The target is the bacterial CRISPR-associated endoribonuclease Cas2.

Target sequence: MFVIVTYDINEKRVDKVRRILRRYLSWVQNSVFEGEITIGKLEKCKKELQFVIVPEEDSIYFYIIENKNNYIKNVLGIEKDLDSYVY

Starting antibody Fv, with heavy (H:) and light (L:) chains each numbered sequentially: VH: QVQLQQSGAELVKPGASVKLSCTPSGFSVTKTFMQWVKQRPEQGLEWIGRINAQNGLAKYDPKFQGKATITADTSSNTAYLQLSSLTSEDTAVYYCASHLFDDDDDDEKTYWGQGTTVTVSS VL: DIEMTQSPSSLGVSVGEKVTMSCKSSQNLHNLFFIFGSLAWYQQKPGQSPKLLIYWTSYRASGVPDRFTGTGSGTDFTLTISSVKAEDLAVYYCQQEYNGRLTFGAGTKLELK

All structures and binding effects here are model predictions, so experiments might show something different.

Does the mutant with tryptophan in place of L:Phe33 bind the target more tightly than the starting design?

Prediction: No, binding is essentially unchanged. In CDR-L1, the phenylalanine lies against target Lys46 and Phe62 and forms a backbone hydrogen bond with Lys46. The larger tryptophan rests on target Ile64 instead, while L:Phe34 and L:Ile35 lose some contacts. The exchange seems to bring no net gain, and the starting sequence remains the working design.

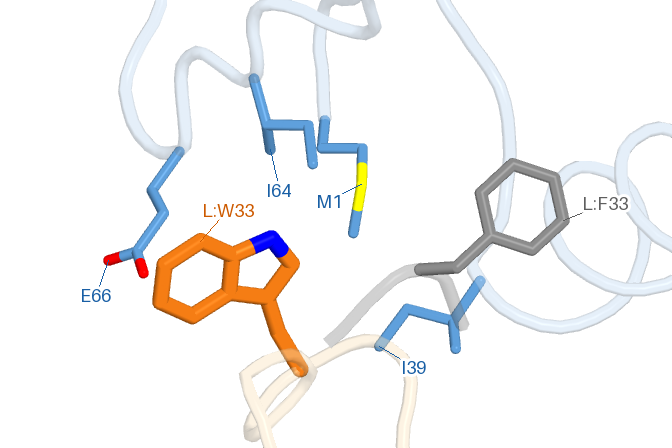
Tryptophan in place of L:Phe33 near target Ile39 and Ile64, with the old binder laid onto the new pose, the old side chain gray, the new one orange and target residues blue. Only one of the repeated predictions is pictured each time, with dashes for its possible hydrogen bonds; the text follows the consensus of the predictions, so the two can differ.

How would leucine in place of H:Phe33 change the interaction with the target?

Prediction: It would weaken it. This CDR-H1 ring sits against target Gln50 and Phe51, and the mutant cannot be placed reliably. Leucine is hydrophobic but lacks a flat aromatic face, which may matter beside Phe51. The phenylalanine stays.

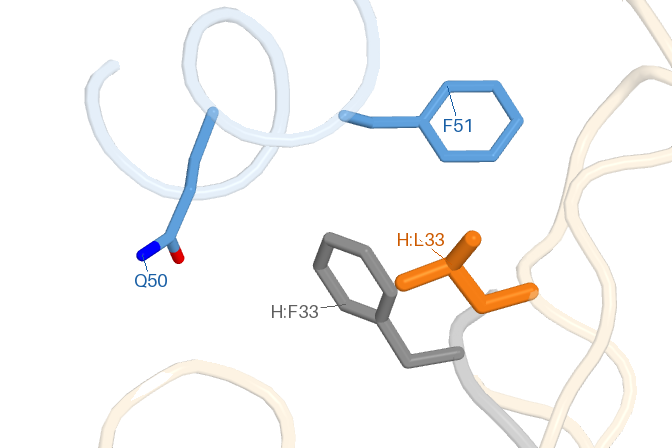
Leucine in place of H:Phe33, beside target Gln50 and Phe51.

With tyrosine in place of H:Asp103, alanine in place of H:Asp106 and tryptophan in place of H:Glu108, is the binder better, worse or equivalent?

Prediction: A worse binder. In CDR-H3, H:Asp103 makes a backbone hydrogen bond with target Lys44, H:Asp106 forms salt bridges with Lys41 and Lys44, and H:Glu108 pairs with Lys47. The mutant's pose is uncertain. Removing so much negative charge opposite a lysine-rich helix is a plausible cause, though no single substitution can be blamed. None is kept.

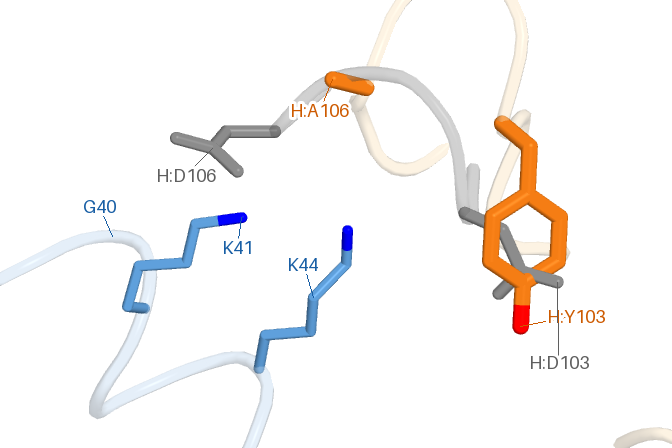
Tyrosine in place of H:Asp103 and alanine in place of H:Asp106 near target Gly40, Lys41 and Lys44, with the mutant laid onto the earlier pose.

If proline were put in place of H:Arg50, would binding suffer?

Prediction: Yes, it would suffer. This CDR-H2 arginine only grazes target Gln50, so its contacts explain little, and the mutant has no dependable pose. Proline lacks a backbone amide hydrogen and may distort the base of the loop. The arginine stays.

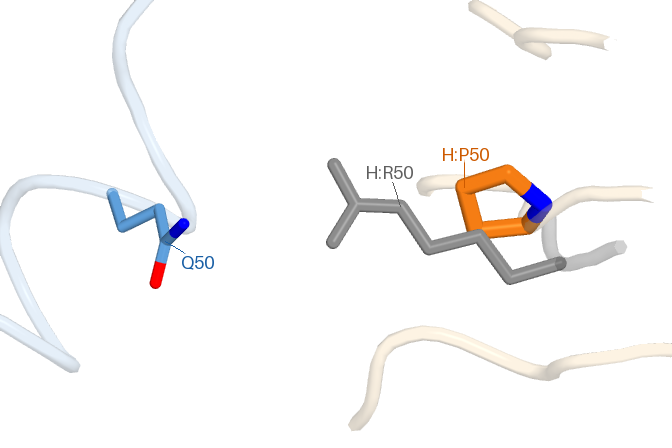
Proline in place of H:Arg50, near target Gln50.

With phenylalanine in place of H:Asn55, proline in place of H:Asp103 and histidine in place of L:Gly100, is binding tightened or loosened?

Prediction: Tightened, by the look of it. H:Asn55 in CDR-H2 only brushes target Val54, whereas phenylalanine lies against Arg13, Val52 and Val54. L:Gly100 in CDR-L3 hardly reaches target Gln50, whereas histidine meets both Gln50 and Pro55. H:Pro103 trades the backbone bond with target Lys44 for contact with Glu48.

Elsewhere, H:Lys59 gains a salt bridge with target Glu56, and H:Asp106 loses its bridge to Lys41. Filling underused space with rings probably helps, but the credit belongs to the set. This mutant becomes the working design.

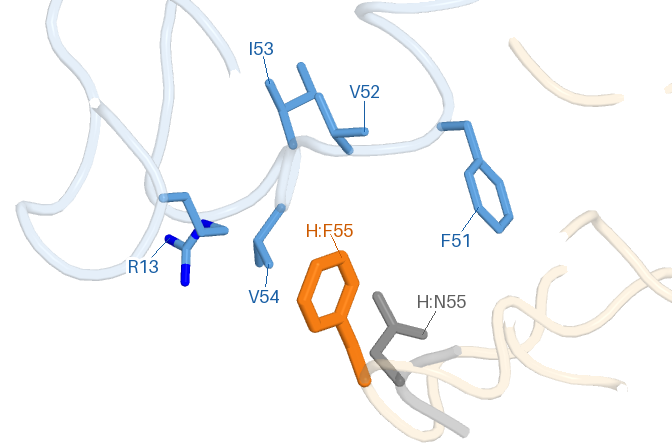
Phenylalanine in place of H:Asn55, among target Arg13, Phe51, Val52 and Val54.

Does the mutant with isoleucine in place of H:Lys31, glutamine in place of H:Asp105 and glutamine in place of L:Glu97 lose affinity?

Prediction: Yes, a great deal is lost. H:Lys31 and H:Asp105 make only glancing contact with target Phe51 and Lys44, respectively. L:Glu97 in CDR-L3 forms a salt bridge with target Lys47 and a hydrogen bond with Gln50. Glutamine cannot supply that charge, which makes it a suspect, but the substitutions come together and the mutant's placement is unreliable. All are dropped.

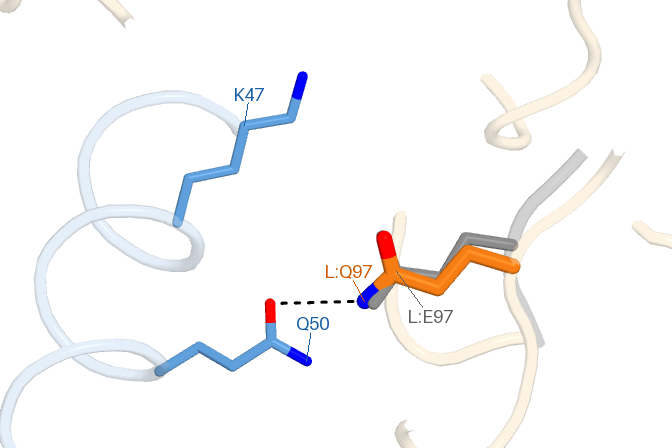
Glutamine in place of L:Glu97, beside target Lys47 and Gln50.

Does the mutant with glutamate in place of H:Gln54 bind more tightly than the working design?

Prediction: Yes, much more tightly. The CDR-H2 glutamine touches target Phe51 and hydrogen-bonds to its backbone. With glutamate the pose shifts, and the new carboxylate forms salt bridges with target Arg19 and Arg23 on another helix. H:Phe55 moves from target Arg13 and Val54 to Lys16 and Arg19, and H:Arg50 settles against Phe51. The two side chains are nearly the same size, so charge is the likely driver. The substitution joins the working design.

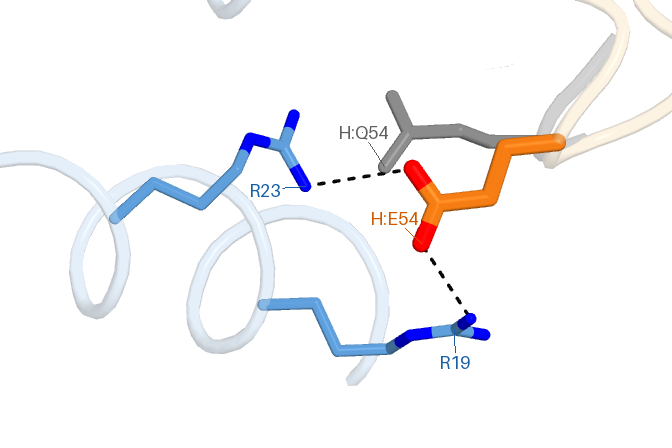
Glutamate in place of H:Gln54 with target Arg19 and Arg23, the old binder laid onto the new pose.

What would glutamate in place of H:His99 do to the interaction?

Prediction: It would strengthen it. The histidine in CDR-H3 has no consistent contact with the target. Glutamate lies along target Lys47 and forms a salt bridge with it, while L:Trp56 regains contact with Gly40. An idle position apparently becomes useful by offering the opposite charge, and the substitution is carried forward.

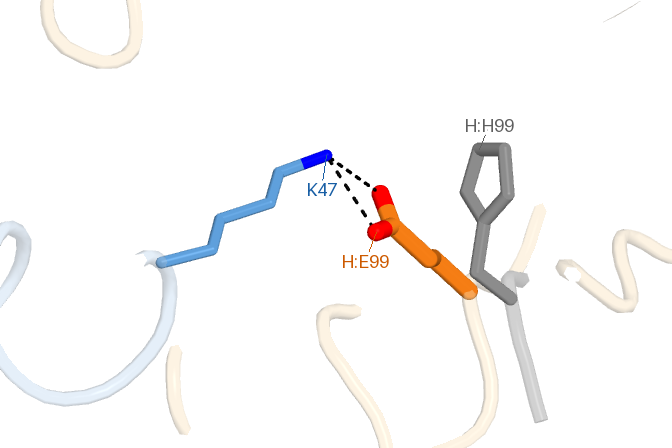
Glutamate in place of H:His99, beside target Lys47.

Consider isoleucine in place of H:Val29, asparagine in place of H:Phe101 and aspartate in place of L:Glu97: better binder, worse binder or equivalent?

Prediction: Equivalent. Neither residue at H:29 engages the target steadily. H:Asn101 touches target Glu48 as the phenylalanine does, and L:Asp97, though shorter than glutamate, keeps the salt bridge with Lys47. With these roles preserved, the small shifts nearby seem to balance out. The working design is unchanged.

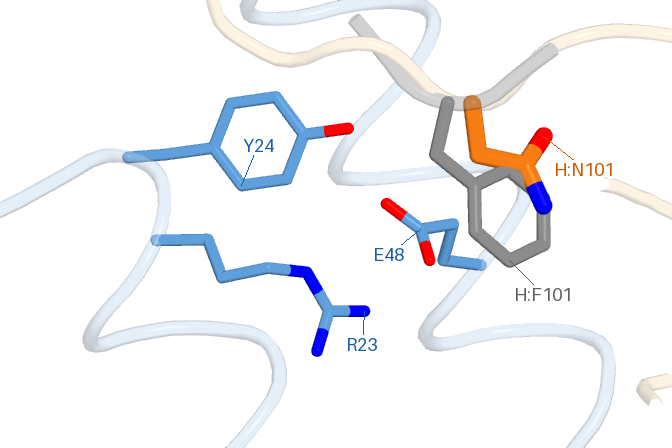
Asparagine in place of H:Phe101, near target Arg23, Tyr24 and Glu48.

Would binding suffer with proline in place of H:Glu108?

Prediction: No, it would hold steady. In the working design this glutamate only skims target Lys44 and Lys47, and proline likewise skims Lys44. An acid that no longer forms a salt bridge appears dispensable. With nothing gained, the substitution is not adopted.

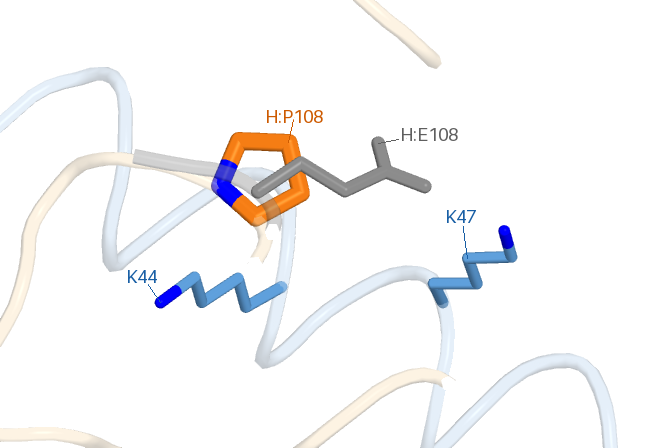
Proline in place of H:Glu108, near target Lys44 and Lys47.

With isoleucine in place of H:Phe33, is binding tightened or loosened?

Prediction: Loosened, it appears. Isoleucine still meets target Phe51, but the neighboring light chain changes its hold. L:Asn99 loses its hydrogen bond with target Gln50, and L:His100 leaves Lys47 to bond with the Gln50 backbone. The aromatic ring may help position CDR-L3 as well as cover Phe51, and it is retained.

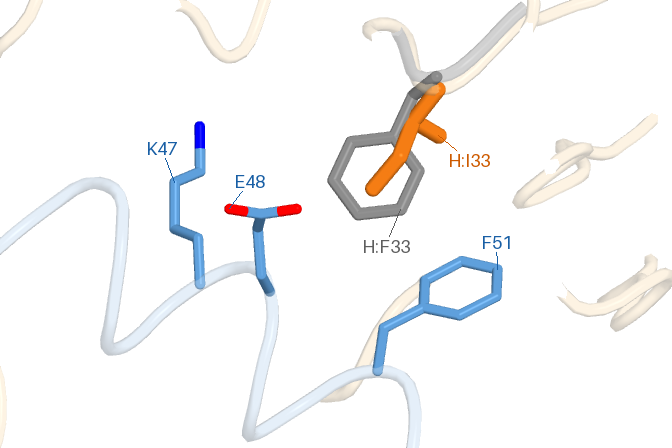
Isoleucine in place of H:Phe33, with target Lys47, Glu48 and Phe51.

Does the mutant with only asparagine in place of H:Phe101 lose affinity?

Prediction: No, affinity is preserved. Contact with target Glu48 persists. H:Pro103 loses its backbone bond with target Lys41 but reaches Arg23, while H:Phe33 picks up Glu48 and H:Asp106 picks up Lys41. This position evidently does not need a ring, but the working design stays as it is.

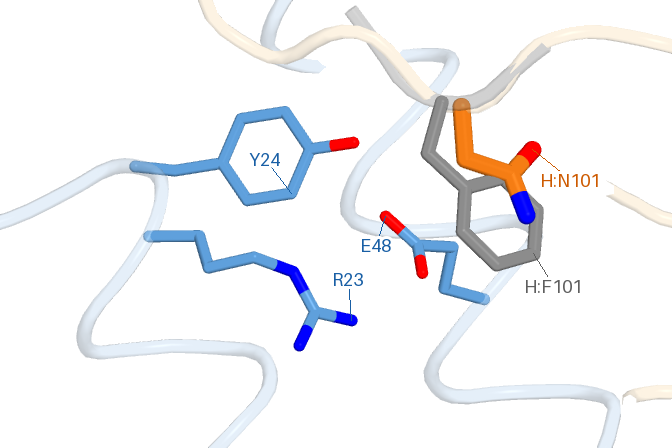
Asparagine in place of H:Phe101, shown with target Arg23, Tyr24 and Glu48.

Does the mutant with isoleucine in place of H:Phe55, histidine in place of H:Asp105 and threonine in place of L:Phe34 bind more tightly than the working design?

Prediction: No, binding is far weaker. H:Phe55 covers target Lys16, Arg19, Ile20 and Val52, and L:Phe34 covers Glu43, Lys46, Lys47 and Gln50. H:Asp105 makes a backbone hydrogen bond with target Lys44. No trustworthy pose emerges for the mutant. Smaller side chains probably cannot replace such broad aromatic surfaces, though the individual effects are unresolved. The set is discarded.

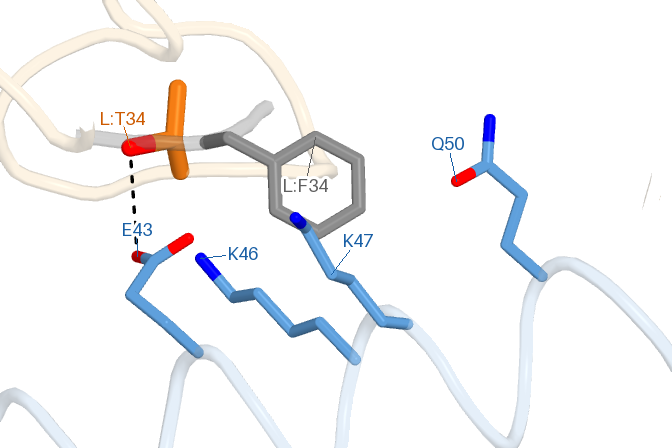
Threonine in place of L:Phe34, among target Glu43, Lys46, Lys47 and Gln50.

How would valine in place of H:Phe33 change the interaction?

Prediction: It would weaken it greatly. Valine still touches target Phe51, but L:Asn99 loses its hydrogen bond with Gln50, and L:His100 and H:Pro103 lose their bonds with Lys47 and Lys41, respectively. Leucine, isoleucine and valine all fall short here, and the smallest does so by the widest margin, suggesting that the site needs the ring's size and shape. Phenylalanine stays.

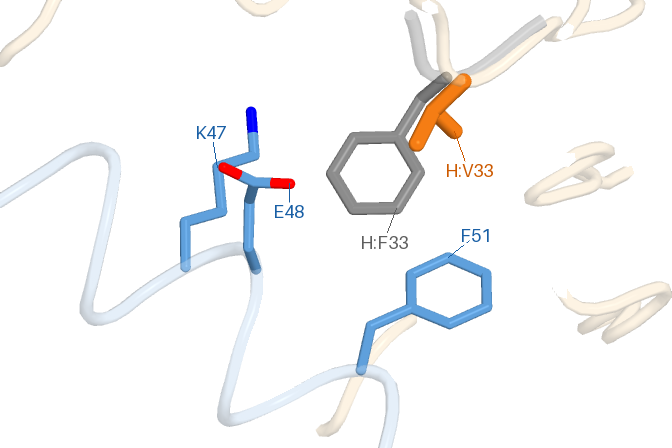
Valine in place of H:Phe33, with target Lys47, Glu48 and Phe51.

Evaluate glutamine in place of H:Glu54: better binder, worse binder or equivalent?

Prediction: A much worse binder. The salt bridges with target Arg19 and Arg23 vanish and the pose shifts. Glutamine hydrogen-bonds to target Lys16 and the Phe51 backbone, while H:Phe55 returns to Arg13 and Val54. These neutral bonds seem a poor exchange for the charge pairing, so glutamate is kept.

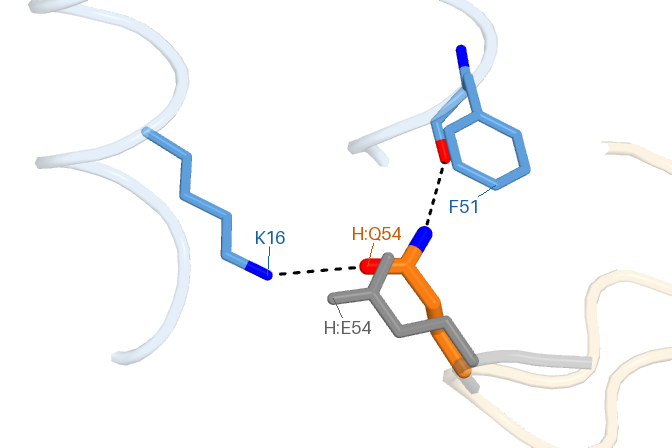
Glutamine in place of H:Glu54 with target Lys16 and Phe51, the old binder laid onto the new pose.

If asparagine were put in place of L:His100, would binding suffer?

Prediction: Yes, it would. Histidine rests against target Lys47, Gln50 and Phe51 and hydrogen-bonds to the backbones of Lys47 and Phe51. Asparagine still touches Gln50 and Phe51 but bonds to the Gln50 backbone instead, and L:Asn99 loses its own bond with Gln50. The ring's greater reach probably suits this stretch of helix, and histidine stays.

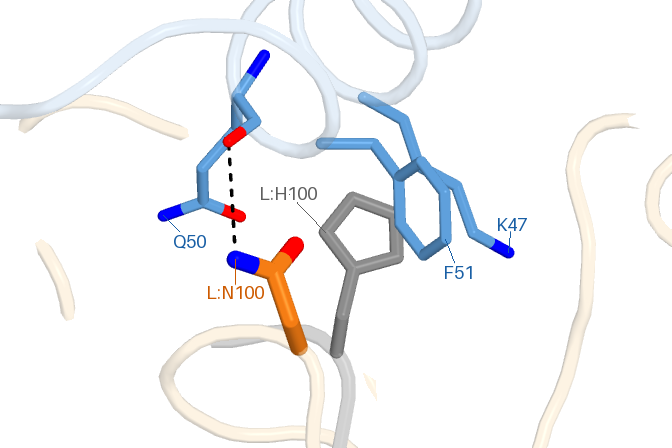
Asparagine in place of L:His100, with target Lys47, Gln50 and Phe51.

The best design overall carries H:Glu54, H:Phe55, H:Glu99, H:Pro103 and L:His100. It is predicted to bind far better than the starting design, with moderate confidence in the modelled interface.

Final sequence: VH: QVQLQQSGAELVKPGASVKLSCTPSGFSVTKTFMQWVKQRPEQGLEWIGRINAEFGLAKYDPKFQGKATITADTSSNTAYLQLSSLTSEDTAVYYCASELFDPDDDDEKTYWGQGTTVTVSS VL: DIEMTQSPSSLGVSVGEKVTMSCKSSQNLHNLFFIFGSLAWYQQKPGQSPKLLIYWTSYRASGVPDRFTGTGSGTDFTLTISSVKAEDLAVYYCQQEYNHRLTFGAGTKLELK

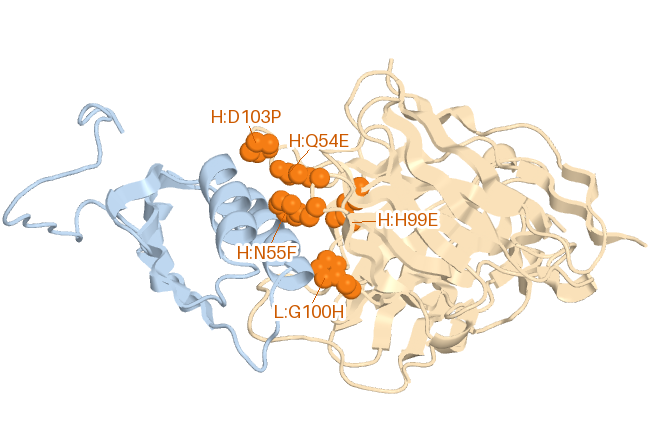
The whole final complex, with the target pale blue, the binder pale orange and the side chains that differ from the start as orange spheres.

Against this target, the predictions favor acids placed where they pair directly with basic residues: glutamate at H:54 for target Arg19 and Arg23, and glutamate at H:99 for Lys47, which also pairs with either glutamate or aspartate at L:97. They favor rings around target Phe51, with phenylalanine at H:33 and histidine at L:100. Phenylalanines at H:55 and L:34 also cover broad patches of the target's helices, although neither is tested alone.

H:101 tolerates asparagine and H:108 tolerates proline, while tryptophan at L:33 adds nothing. The predictions argue against neutralizing H:54, putting aliphatic side chains at H:33, shortening L:100 to asparagine, introducing proline at H:50, or replacing several lysine-facing acids at once with uncharged residues.